# Designing an antibody Fv against a Pseudomonas DUF3077 domain-containing protein

Target sequence: MPLAPLDEQLRTTLHDASLNNQVACITLVSAAQKIDDEELCEALFRTVAILRSDAERLAALAREASRGRIRRKP

Starting Fv: VH: QVQLVQSGAEVKKPGASVKVSCKVSGYTLSSSAIHWVRQAPGKGLEWMGGFNFYTGKIIYAQKFQGRVTMTEDTSTDTAYMELSSLRSEDTAVYYCATLGFGPVRRGGDYPWGQGTLVTVSS VL: QSVVTQPPSVSAAPGQKVTISCSGSSSNTRSYSASWYQQLPGTAPKLLIYDNNKRPSGIPDRFSGSKSGTSATLGITGLQTGDEADYYCGTHYLKSFIIVFGGGTKLTVL

Structure prediction before any mutation:
């Protein structure tokens, strides 16, 4: 069943935010592996963990929106 | 609340394979970074491998590379560890666990499974 | 080869304090995150400390962790007979993502 326009906008916004976080993680992991500063490397990996955790939560919310379980009021 | 429930004990002969399951509940498997750790009788903990949450890929301890396969079935929220070419030295309790790195969990909820005894004897 | 060293045993009387050390191999960088696990007899390990010094909910504050250089330390104050267990440190190396457990420390409460 197609979603109402506002619900589809919600779904794509959540999905795109999830993908943006995943793309950022790729760059941050690559950077962290190439630097010698141990404290900065540790901070970058902690940031990656946060972003991947958020990406998983956003993807789950996008799936709930696609099922009609999260709606926007017109 | 995350729980990890493992399959039951197994008795195997040398040269066989064993596949241990680990069902995740409370969270989805995709939001858990499952690792496998074994403990031979009277011995310490030995990391075998697991899901690397930072890269999104399975990573194996070098000692087990070539003999172990770790897979995940997101439709049943179940992780699997299969160890082949079993020897008597592989007799151990095998744990699935979340190890406190990777997914950010409020309250530090990183449980272990109850363990699966695998006995290898002729 | 990465080796993580713990004392094989420690002991103290009820009410006292102990510390358990965990030292990484000289063949590795200092970039690891430490965790600590309690294993009561006949049970699965239980997380006490993660990310060097953080306690999970439900772990009393008499358990503490710290890390300096290649050395990590678990502190236990107000010892109880129920604290008698094996204690393992786990190290997670940042760039290789390898995990190495220490050999374990048996705590006896006398």

The site is mostly helical: a nonpolar patch of Phe45, Val48 and Ala49 lies among charged Glu42, Arg46 and Arg52. Initially, heavy-chain (HC) loops cover the patch and Arg52, while light-chain (LC) loops reach Ile35, Cys41, Glu42, Phe45 and Arg46.

Antibody residues are marked HC or LC and numbered sequentially along each chain; unmarked residues are the target's. All structures and binding effects here are computed, not measured.

## HC T55I and LC N52H

What follows from isoleucine in CDR-H2 and histidine in CDR-L2?

Predicted affinity rises sharply, and both changes are kept. HC Thr55 grazes Arg52, whereas its replacement grazes Val29; LC His52 adds a faint contact with Glu42. The benefit may be indirect, since framework LC Lys67 gains a salt bridge to Glu42 and LC Lys95 a backbone hydrogen bond to Gln33.

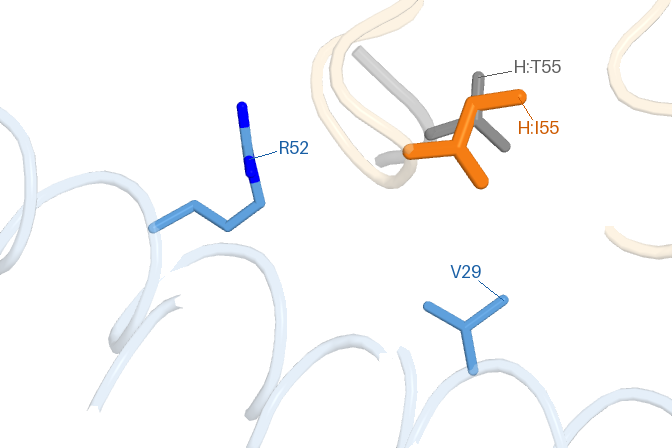
HC T55I with Val29 and Arg52, showing the old side chain gray, the new orange and target residues blue. Only one of the repeated predictions is pictured each time, with dashes for its possible hydrogen bonds; a bond that most other predictions lack is treated as absent in the text.

## LC R30W and LC D51N

How does replacing two charged residues affect the complex?

The variant is predicted to destabilize it greatly. LC Trp30 extends the arginine's Glu38 contact to Asp36 and Asp37, while LC Asn51, like the aspartate here, only brushes Arg46. Each change removes a charge complementary to its neighbors, a plausible cost.

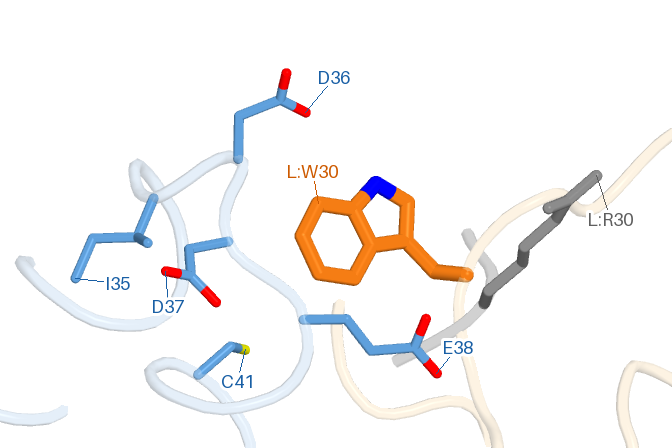
LC R30W with Asp36, Asp37 and Glu38.

## HC Y54W and HC G102N

What does extra bulk near Ala49 do?

The predicted effect is strongly negative. HC Tyr54 normally covers the nonpolar patch, with HC Gly102 just reaching Ala49. Crowding is possible, but the variant cannot be placed reliably enough to tell.

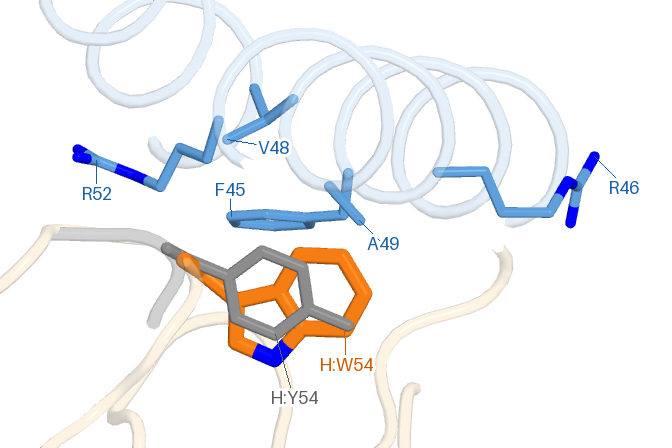
HC Y54W with Phe45, Val48 and Ala49.

## HC S31L and HC V104I

How do larger aliphatic residues fare in these loops?

Predicted affinity falls steeply. Beforehand, HC Ser31 grazes Glu56 and HC Val104 rests against Ala49, Ile50 and Ser53. The new binding geometry is uncertain, leaving the cause unresolved.

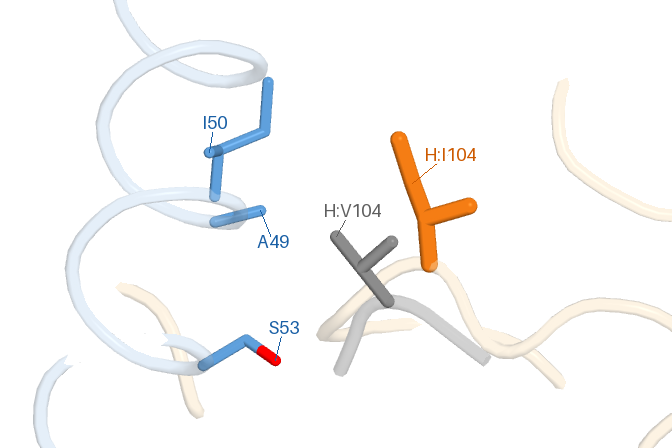
HC V104I with Ala49, Ile50 and Ser53.

## HC S30D, HC G102S and LC L94F

What comes of adding a charge, a hydroxyl and a ring?

Predicted affinity holds about level, and the changes are not kept. HC Asp30 trades serine's hydrogen bond to Glu56 for a salt bridge to Arg63, and HC Ser102 leaves Ala49. LC Phe94 retains Glu42 but swaps Phe45 for Arg46. Gains may be offset by lost packing at HC Tyr54 and HC Val104.

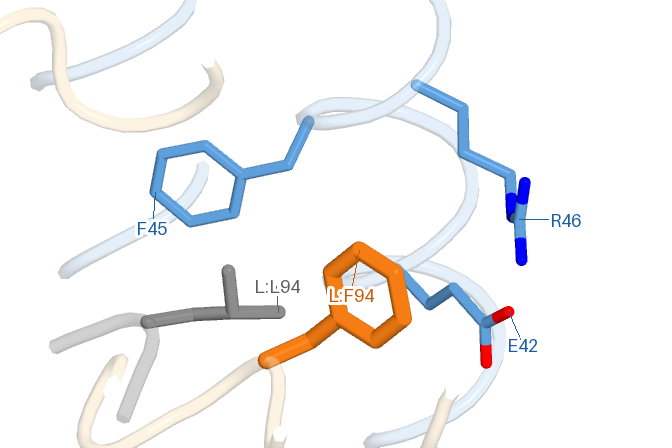
LC L94F with Glu42, Phe45 and Arg46.

## LC Y32L and LC K95L

What if both positions become leucine?

The pair is predicted to destabilize the complex severely. LC Leu32 meets Phe45, whereas tyrosine skims Glu42. LC Leu95 keeps the Gln33 contacts but lacks lysine's amino group and its hydrogen bond to the Ile35 backbone. That loss may contribute, as may the parting of LC Ser31 from Cys41.

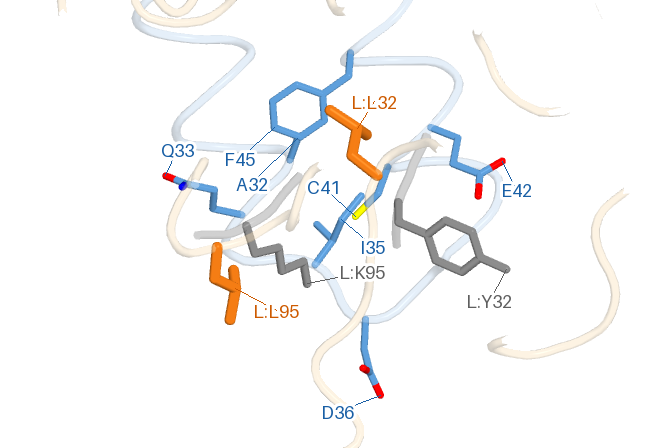
LC K95L and LC Y32L with Gln33, Ile35, Glu42 and Phe45.

## HC F53D and LC K95L

How does LC Leu95 fare alongside an aspartate in CDR-H2?

Predicted affinity again falls sharply, and no dependable bound structure emerges. HC Phe53 ordinarily lies against Arg52, Ser53 and Glu56. Aspartate offers less surface and might repel Glu56, but its effect cannot be separated from the leucine's.

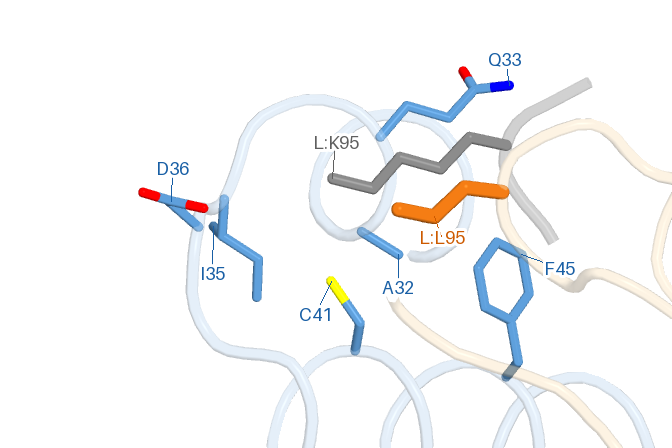
LC K95L with Ala32, Gln33 and Ile35.

## HC G107T and LC S33F

What happens when two residues without lasting target contacts grow?

This variant is predicted to stabilize the complex and becomes the best design so far. HC Thr107 stays off the target, while LC Phe33 settles against Glu42, Phe45 and Arg46. A ring suits both Phe45 and the hydrocarbon stems of charged side chains, making it the likelier contributor, though neither change is tested alone.

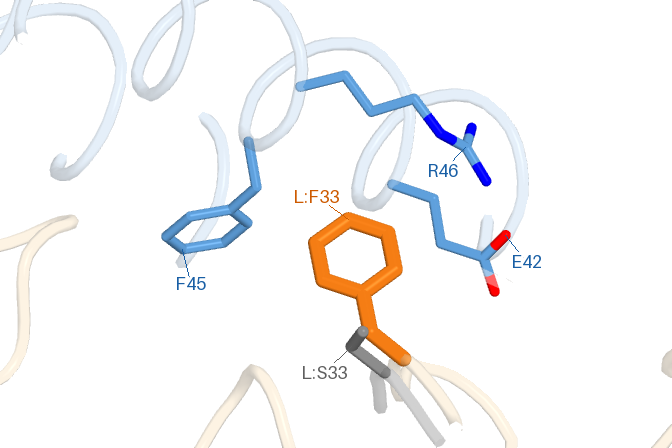
LC S33F with Glu42, Phe45 and Arg46.

## HC T28S and LC Y32W

What do these two conservative changes do?

The predicted effect is roughly neutral, so neither is adopted. HC Ser28 gives up a marginal Glu56 contact. LC Trp32 turns a faint Glu42 contact into a backbone hydrogen bond, without evident net benefit.

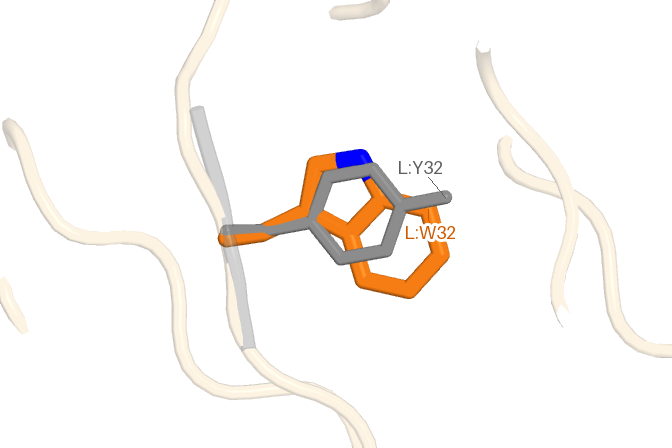
LC Y32W, with no target residue near enough to draw.

## HC Y54G and LC D51E

What results from removing a ring and lengthening an acid?

Predicted affinity falls. LC Glu51 preserves the Arg46 salt bridge but not the accompanying packing. HC Gly54 keeps the backbone hydrogen bond to Arg52 while losing Phe45, Val48 and Ala49, which suggests that the ring's packing matters.

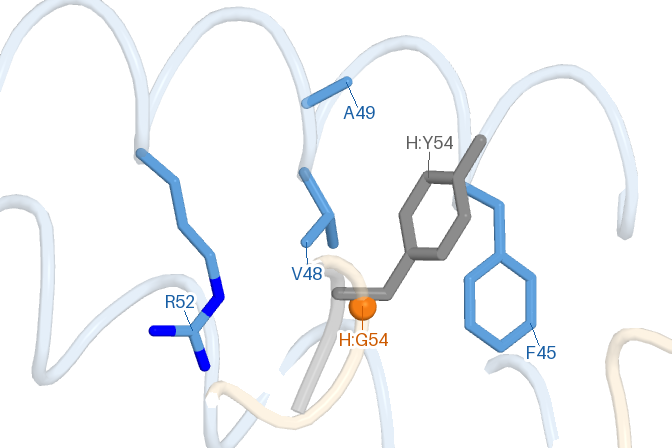
HC Y54G with Phe45, Val48, Ala49 and Arg52.

## LC R30N and LC L94W

How do asparagine in CDR-L1 and tryptophan in CDR-L3 combine?

Their predicted effect is negative. LC Asn30 loses arginine's contact with Glu38, while LC Trp94 adds Glu38 to leucine's packing partners. A neutral ring may be a poor substitute for a positive charge there; HC Tyr54 also loses Ala49.

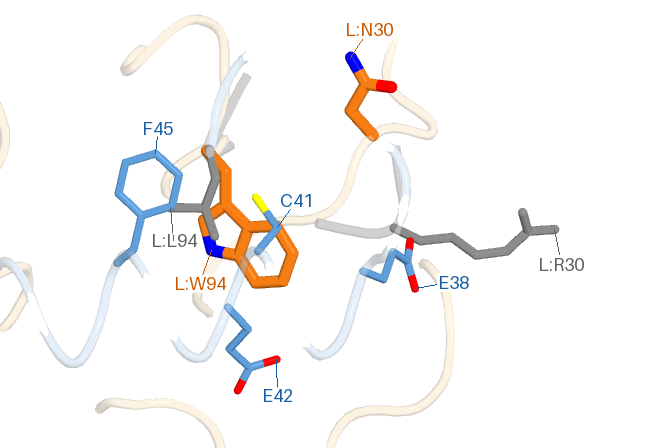
LC L94W and LC R30N with Glu38, Cys41, Glu42 and Phe45.

## HC Y54H and LC L94R

What if more polar residues face Phe45?

The changes are predicted to destabilize the complex greatly. HC Tyr54 and LC Leu94 both press against Phe45, where burying histidine or arginine could be costly. This remains an inference, since the variant's placement is unreliable.

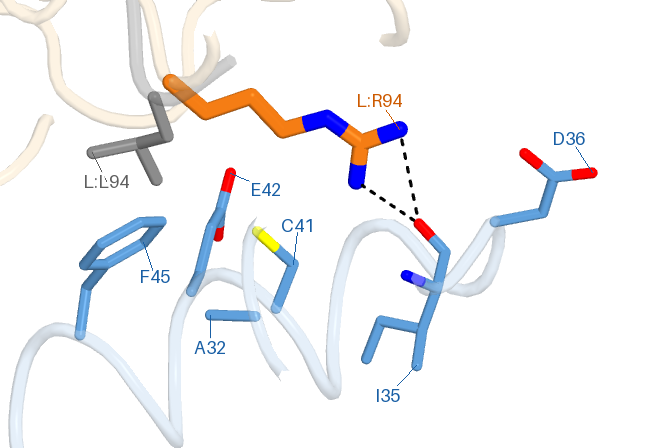
LC L94R with Cys41, Glu42 and Phe45.

## LC S31G and LC D51Y

Where do glycine and tyrosine take predicted affinity?

It falls. LC Gly31 retains only Glu38 among serine's faint contacts. LC Tyr51 lies against Arg46 and makes a backbone hydrogen bond to it, but cannot form aspartate's salt bridge, a likely part of the cost.

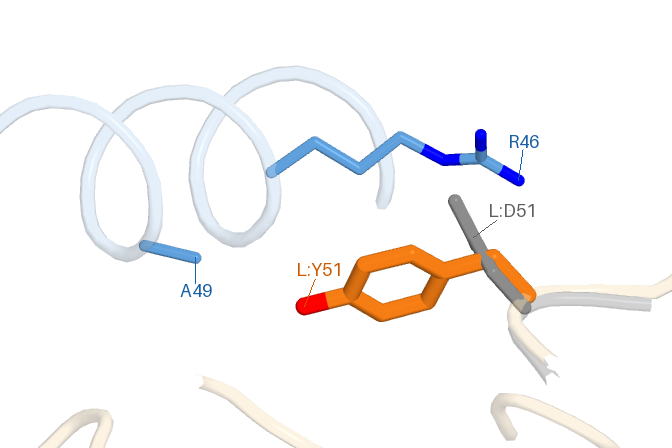
LC D51Y with Arg46 and Ala49.

## HC R105N, LC Y93D and LC F97L

What follows from changing both CDR3 loops?

Predicted affinity rises, and all three changes carry forward. HC Asn105 drops a slight Arg57 contact, and LC Asp93, like the tyrosine, has no stable partner on the target. LC Leu97 keeps Phe45 but releases Gln33, where LC Lys95 regains packing and a backbone hydrogen bond. The smaller leucine may make room, although HC Val104 loses hydrogen bonds and no single change can be credited.

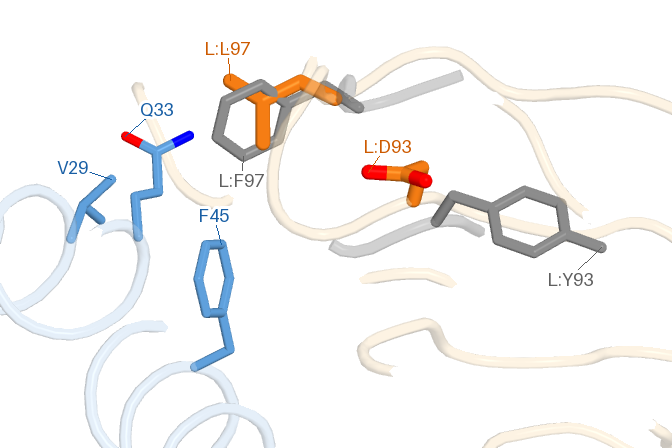
LC F97L and LC Y93D with Val29, Gln33 and Phe45.

## HC Y54F and LC F33Y

What if one ring loses a hydroxyl and another gains one?

The predicted effect is negative. The antibody sits differently: HC Phe54 leaves the nonpolar patch for Cys25, Val29 and Arg52, while LC Tyr33 abandons Glu42, Phe45 and Arg46 and merely skims Val48, Ala49 and Arg52. Either change could drive the shift.

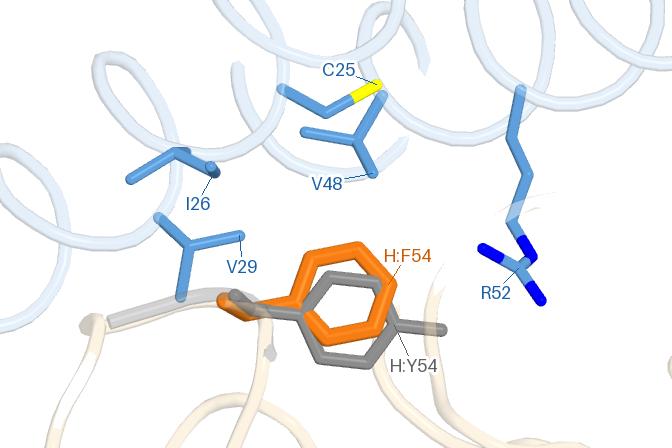
HC Y54F with Cys25, Val29 and Arg52, the old binder superimposed on the new pose.

## HC Y54D and LC H52E

How does the site receive two new acids?

Predicted affinity falls a long way, with no trustworthy bound arrangement. HC Asp54 would put charge where tyrosine covers the nonpolar patch, and LC Glu52 could repel Glu42, histidine's hydrogen-bond partner.

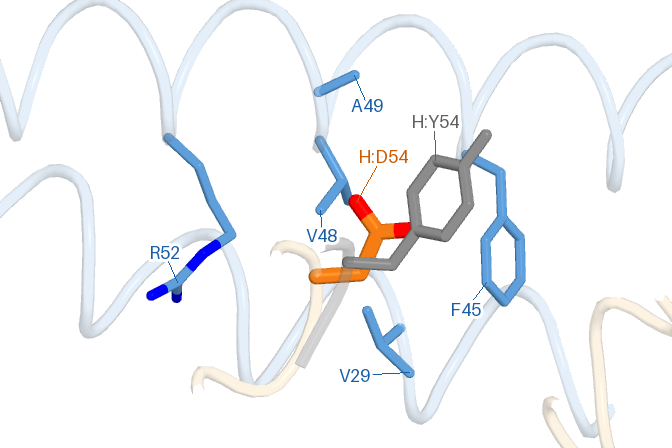
HC Y54D with Phe45, Val48 and Ala49, the variant superimposed on the earlier design's pose.

## The final design

The best design overall carries HC T55I, R105N and G107T with LC S33F, N52H, Y93D and F97L. Its predicted affinity is far above the start's, and its interface is modelled confidently.

Final Fv: VH: QVQLVQSGAEVKKPGASVKVSCKVSGYTLSSSAIHWVRQAPGKGLEWMGGFNFYIGKIIYAQKFQGRVTMTEDTSTDTAYMELSSLRSEDTAVYYCATLGFGPVNRTGDYPWGQGTLVTVSS VL: QSVVTQPPSVSAAPGQKVTISCSGSSSNTRSYFASWYQQLPGTAPKLLIYDHNKRPSGIPDRFSGSKSGTSATLGITGLQTGDEADYYCGTHDLKSLIIVFGGGTKLTVL

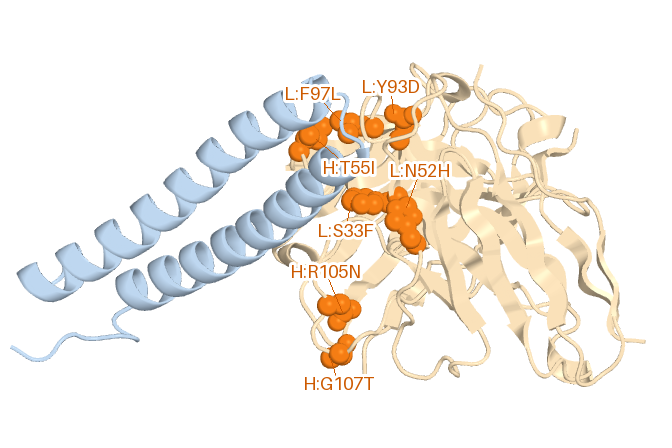
The final complex, target pale blue and binder pale orange, with side chains that differ from the start as orange spheres.

## What this target wants

The predictions favor nonpolar cover around Phe45: aromatic HC Tyr54 and LC Phe33, with aliphatic LC Leu94 and LC Leu97. HC Phe53 extends that cover to Ala49, Arg52 and Ser53.

Around this core they favor complementary polar partners: acidic LC Asp51 for Arg46, LC His52 and LC Lys67 for Glu42, basic LC Arg30 for Glu38, and LC Lys95 as a hydrogen-bond donor to the backbone of Ala32, Gln33 and Ile35.

They argue against replacing HC Tyr54, placing charge against the nonpolar patch, setting an acid beside Glu42, or stripping the charges from LC Arg30, LC Asp51 and LC Lys95. Because every variant combines changes, each single-position preference remains an inference.